# Reading the interface of a minibinder and a methyltransferase domain

The target is a methyltransferase small domain-containing protein from Thermoprotei, possibly just one domain of it: MNEIILSIDDLKIKFCKQVYQPSDDSYLLYDTVKQLKLKGKIAEVGSGTGLITLMLAHNNLVIASDLNIMAAKCTLENLKNNNLDDNVDVLCCDNLTPIRDGEIFDYIVFNPPYIPTKTINEEDISWSGGKEGIEVTINFLKESIKRLKQSGRIVCVLSSIMNLKALTKYIEELGYKTKILTKKNFFFETLYVVIIEKPSI

The starting binder has 74 residues: DVEVVDLRDPEIQRLLRELLRELGGDDDDDPDSGEGEVHIVVPKAKDPRDVLRRIARAVARFDLRSAADRLRVV

The site centres on a target strand running from V88 to C92. The binder's second strand pairs with it through backbone hydrogen bonds, while the binder's second helix faces the target's acidic D85, D86 and D89 and its nonpolar L61, I63 and F105. Binder loops meet the target loop around P98 and R100.

All structures and outcomes here come from computation, with nothing measured at the bench. Each mutant is compared with the reference, meaning the best design so far.

1. Can I order H39->Y without worrying about losing binding? Prediction: Yes, binding should improve greatly. In the binder's second strand, histidine 39 makes a backbone hydrogen bond with target C92. Tyrosine keeps that bond and also rests against C92, so the larger ring plausibly reinforces the strand pairing. Other contacts change too: binder D1 and V4 reach target K80 and I69, while binder L64 and V74 let go of target P98 and I69. The gain may therefore be more than local. This mutant becomes the reference.

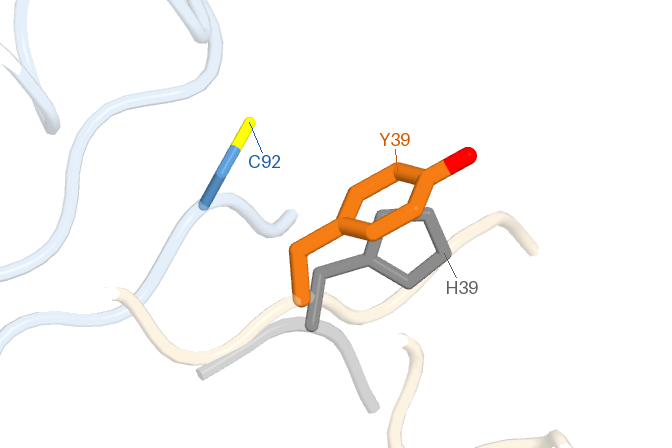
The H39->Y swap beside target C92, with the old side chain gray, the new one orange and the target blue, as in all close-ups. Dashes in these pictures mark polar contacts in a single prediction; the text follows the consensus of the predictions, so the two can differ.

2. Could you tell me whether D32->Y/E35->P/D63->E/S66->G improves affinity for the target? Prediction: Yes, modelled affinity improves. All these swaps lie in binder loops. Y32 settles against target P98, where aspartate had no lasting contact, and P35 just brushes target T97. E63 keeps the backbone bond to target R100 and adds packing and a salt bridge with it. Position 66 stays clear of the target before and after. An aromatic ring against proline and a longer acid beside arginine are both reasonable sources of the gain, but this mutant cannot separate them. All four swaps carry forward.

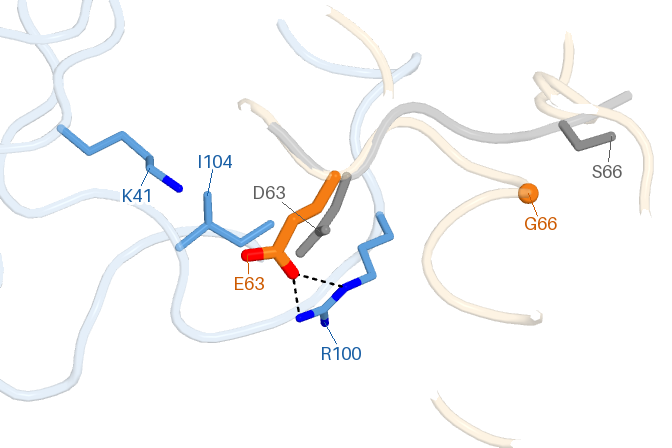
The D63->E/S66->G swaps, with target K41, R100 and I104.

3. Is the effect of R65->K on affinity positive, negative, or null? Prediction: Null, or close to it. In this binder loop, lysine preserves arginine's hydrogen bonds to the backbone of target T97 and P98, and it remains near the similarly positive target R147. It gives up a salt bridge to target D101 and gains contact with target I99. Either these changes balance or the backbone bonds matter most. The reference keeps R65.

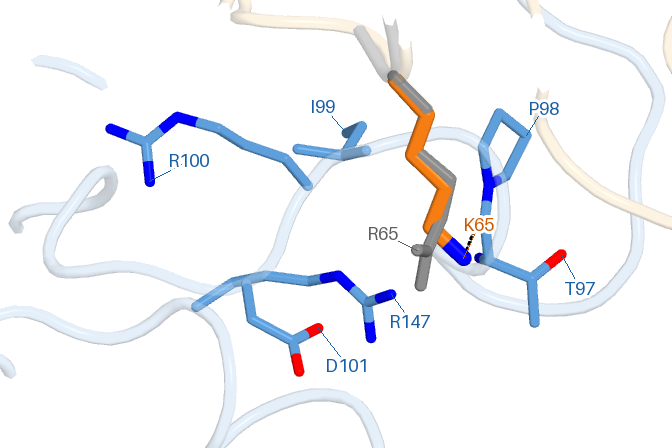
The R65->K swap among target T97, P98, I99, R100, D101 and R147.

4. What's the effect of F62->H on binding? Prediction: Negative. From the binder's second helix, F62 nestles among target K41, L61, V62, I63, D89 and F105. Histidine gains a hydrogen bond to target D89 but no longer reaches K41 or F105, and binder R57 loses its salt bridge to that same aspartate. A smaller, more polar ring seems a poorer match for this largely hydrophobic patch. F62 stays.

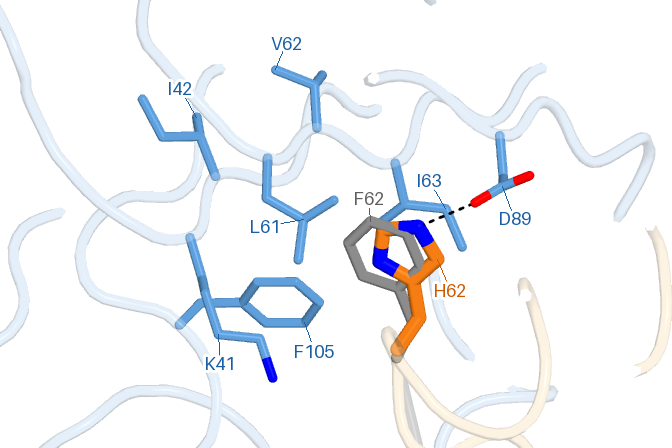
The F62->H swap, with target residues including K41, L61, I63, D89 and F105.

5. Is I40->M/V41->A/R54->H/F62->V expected to enhance or reduce affinity? Prediction: It is expected to reduce it. On the binder's strand, M40 still meets target L91, and A41 keeps its backbone pairing but falls short of target K73. On the helix, H54 loses arginine's salt bridges to target D85 and D89. The binder's new V62 touches target I99 but gives up K41, L61, V62 and F105. Thinner packing and lost charge pairing could both contribute, so no single swap takes the blame. None is kept.

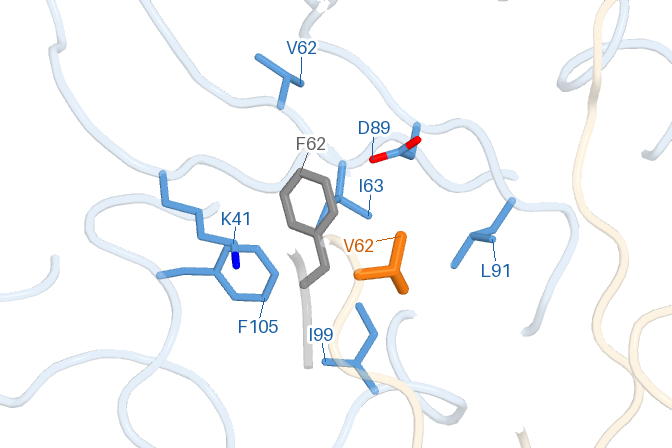
The F62->V swap, with target residues including K41, I63, D89, I99 and F105.

6. Relative to the reference, is the E37->P mutant a tighter or a looser binder? Prediction: Tighter. This binder loop residue only grazes target C92 and C93, whether it is glutamate or proline, so its own contacts do not explain the result. Nearby, binder P35 now sits against target T97. Proline restricts backbone motion and may steady the loop leading into the paired strand, though that is an inference. This mutant becomes the reference.

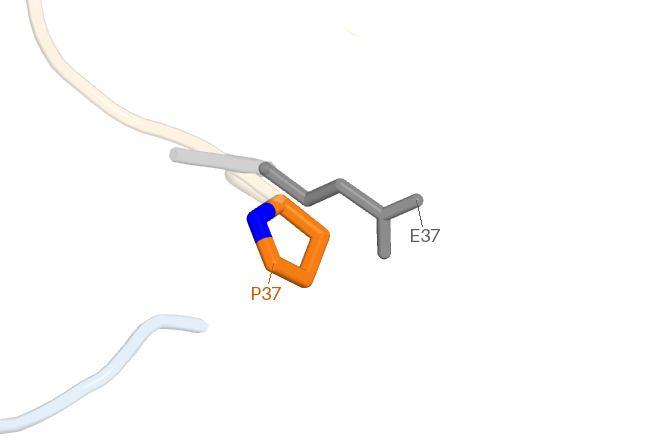
The E37->P swap, with no target residue near enough to be drawn.

7. Can I order R54->W without fear of weakening binding? Prediction: No, binding likely drops. From the second helix, binder R54 forms salt bridges with target D85 and D89 and hydrogen bonds to the backbone of target D85 and V88. Tryptophan leans on D85 and donates a hydrogen bond to D89, but it has no charge to offer them. Binder P43 also parts from target L76. Bulk appears to be a poor substitute for arginine's polar network, and R54 stays.

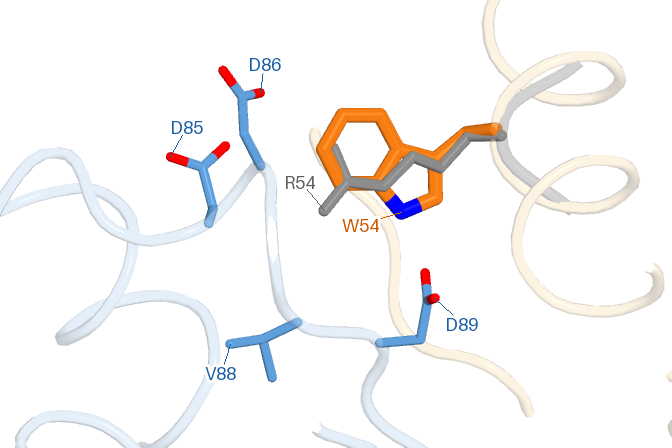
The R54->W swap beside target D85, D86, V88 and D89.

8. Would you tell me whether F62->Y improves this binder's affinity? Prediction: No, computed affinity drops. Tyrosine retains most of phenylalanine's neighbours and adds a hydrogen bond to the backbone of target V62, but it loses contact with target L61. Burying a hydroxyl may cost more than the new bond repays. Together with the histidine result, this suggests that the patch prefers a wholly nonpolar ring. The reference is unchanged.

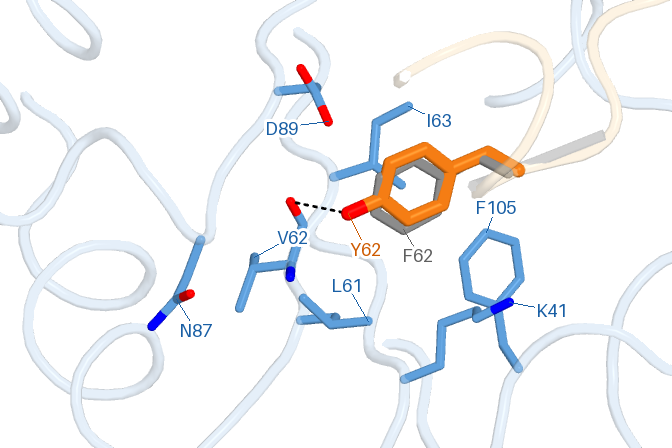
The F62->Y swap, with target residues including L61, V62, I63 and F105.

9. Is the effect of D1->W on affinity positive, negative, or null? Prediction: Negative. The binder's first residue hydrogen-bonds to target K80 through its backbone with either side chain, and the large indole finds no packing of its own. Elsewhere, binder V2, P35 and V38 lose their respective contacts with target K73, T97 and C93, while binder Y32 and R65 pick up target T97 and I99. These scattered changes give no clear cause for the loss. D1 stays.

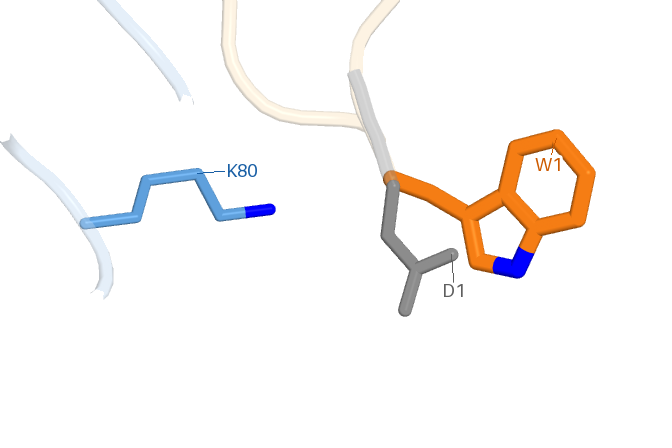
The D1->W swap beside target K80.

10. What does R54->H/A58->N/E63->M/L64->E do for binding? Prediction: Negative. On the binder's helix, H54 again loses hold of the target's acidic patch, although N58 adds a hydrogen bond to target D89. In the following loop, M63 loses the backbone bond to target R100, and E64 trades leucine's nonpolar contacts with target P98 and I99 for a salt bridge to target K41. The whole binder shifts, and its Y32 moves from target P98 to L91 and I99. With so much changing, the loss cannot be pinned on one swap, and none carries forward.

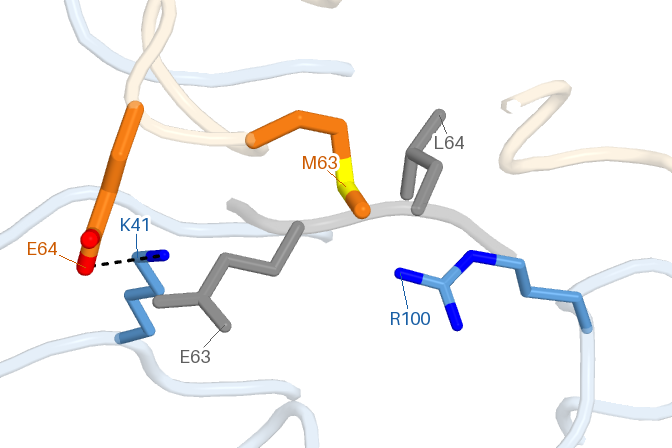
The E63->M/L64->E swaps near target K41 and R100, with the old binder overlaid on the new pose.

11. Should we expect Y32->R to enhance affinity or reduce it? Prediction: Expect a large reduction. Binder Y32 lies against target P98, whereas arginine finds no stable partner, and binder P35 comes away from target T97. The ring probably anchors this loop, since aromatic faces pack well against proline. This single swap also suggests that Y32 contributes to the gain in mutant 2. The reference keeps it.

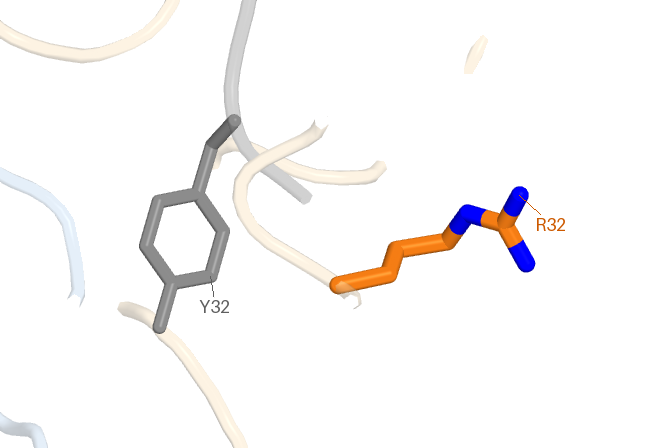
The Y32->R swap, with the old binder overlaid on the new pose and no target residue near enough to be drawn.

12. Compared with the reference, does R57->E bind more tightly or more loosely? Prediction: More loosely. Binder R57, on the second helix, forms salt bridges with target D86 and D89 and bonds to the backbone of D86. Glutamate keeps none of this. Its neighbours suffer too, with binder R54 losing its bridge to target D85 and binder R61 its bond to the target D86 backbone. Repulsion between the new acid and the target's aspartates is a likely reason. R57 stays.

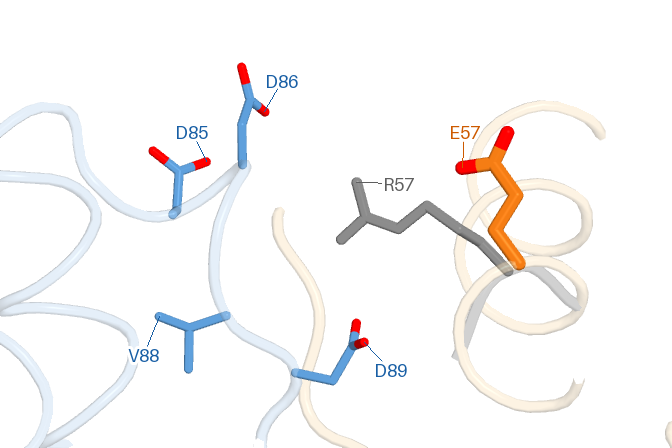
The R57->E swap, with target D85, D86, V88 and D89.

13. Can I order D69->S and expect to keep binding? Prediction: Yes, binding should hold about steady. D69 sits in the binder's third helix and only skims target R100, and serine makes no lasting contact at all. There seems to be little to gain or lose from this swap at the rim of the interface. With no clear advantage to serine, the reference keeps D69.

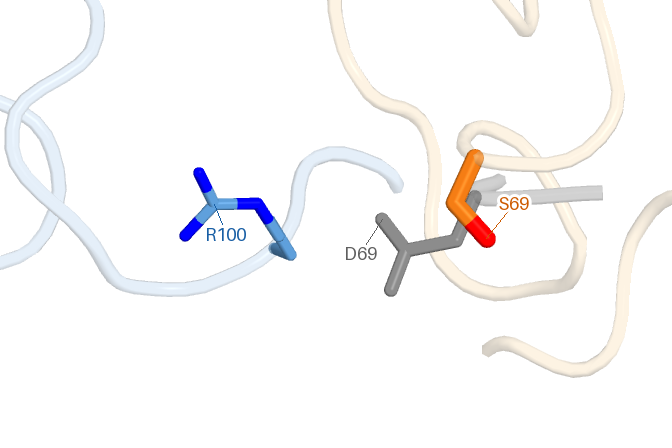
The D69->S swap near target R100.

14. May I ask whether R61->W improves affinity for the target? Prediction: No, modelled affinity falls. At this position on the binder's second helix, tryptophan keeps the backbone bond to target K41 and the contact with target L61, and adds packing against target N87. It forfeits arginine's salt bridge to target D89 and hydrogen bond to the target D86 backbone, and binder R57 loses its bridge to D86. As at binder position 54, extra surface apparently fails to replace charge pairing. R61 stays.

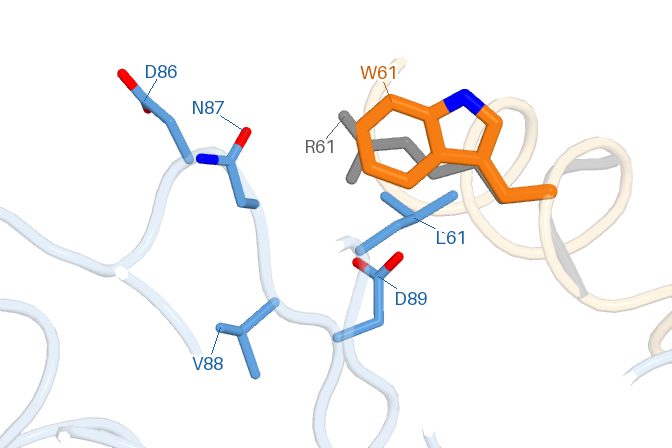
The R61->W swap among target L61, D86, N87, V88 and D89.

15. Does R54->I have a positive, negative, or null effect on affinity? Prediction: Negative. Short and nonpolar, isoleucine scarcely reaches target D89 and makes none of arginine's salt bridges or hydrogen bonds. Farther along, binder L64 and G66 gain contacts with target L91 and P98, while binder R65 loses its bond to target T97. Every replacement tried at position 54 fits the idea that it needs both reach and positive charge. The reference is unchanged.

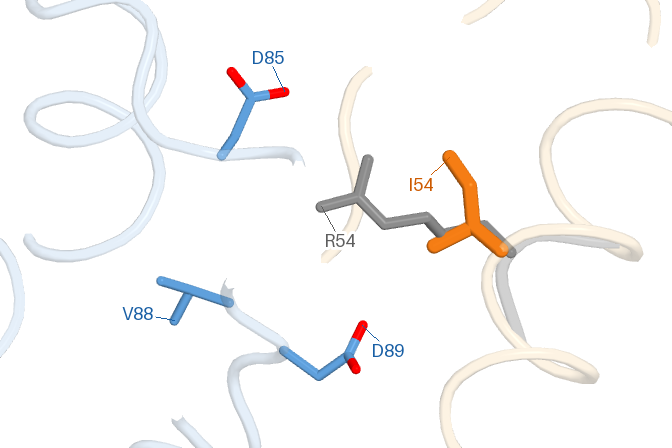
The R54->I swap beside target D85, V88 and D89.

The best design overall carries D32->Y/E35->P/E37->P/H39->Y/D63->E/S66->G and is predicted to bind far better than the start, with a confidently modelled interface: DVEVVDLRDPEIQRLLRELLRELGGDDDDDPYSGPGPVYIVVPKAKDPRDVLRRIARAVARFELRGAADRLRVV

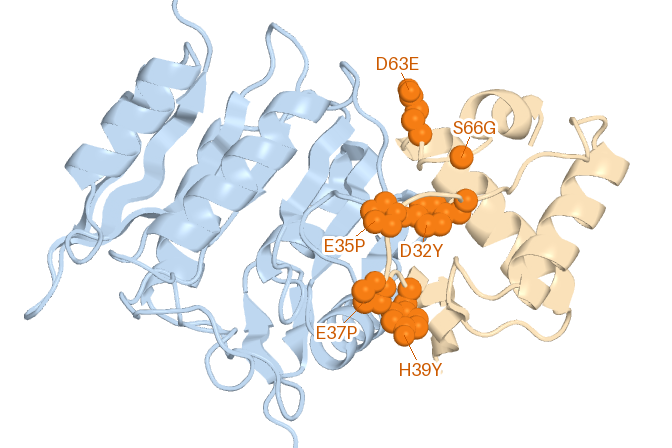
The final complex, with the target pale blue, the binder pale orange and the side chains that differ from the start shown as orange spheres.

The predictions favor a binder strand that pairs with target V90 and C92, with tyrosine at binder position 39 and the nonpolar I40 and V41 beside it. In the preceding loop they favor tyrosine at 32, against target P98, and proline at 37. Binder residues 63 to 65 follow the target loop around P98 and R100 through backbone bonds and packing. Lysine serves about as well as arginine at 65, and the E63 salt bridge seen in mutant 2 is absent from the final model, so it is not one to rely on.

On the binder's second helix, the predictions favor arginines at 54, 57 and 61 facing the target's aspartates, and phenylalanine at 62 on the hydrophobic patch. They argue against trading those arginines for acidic or hydrophobic side chains, making the ring at 62 more polar, replacing the ring at 32 with arginine, or putting tryptophan at the binder's first position.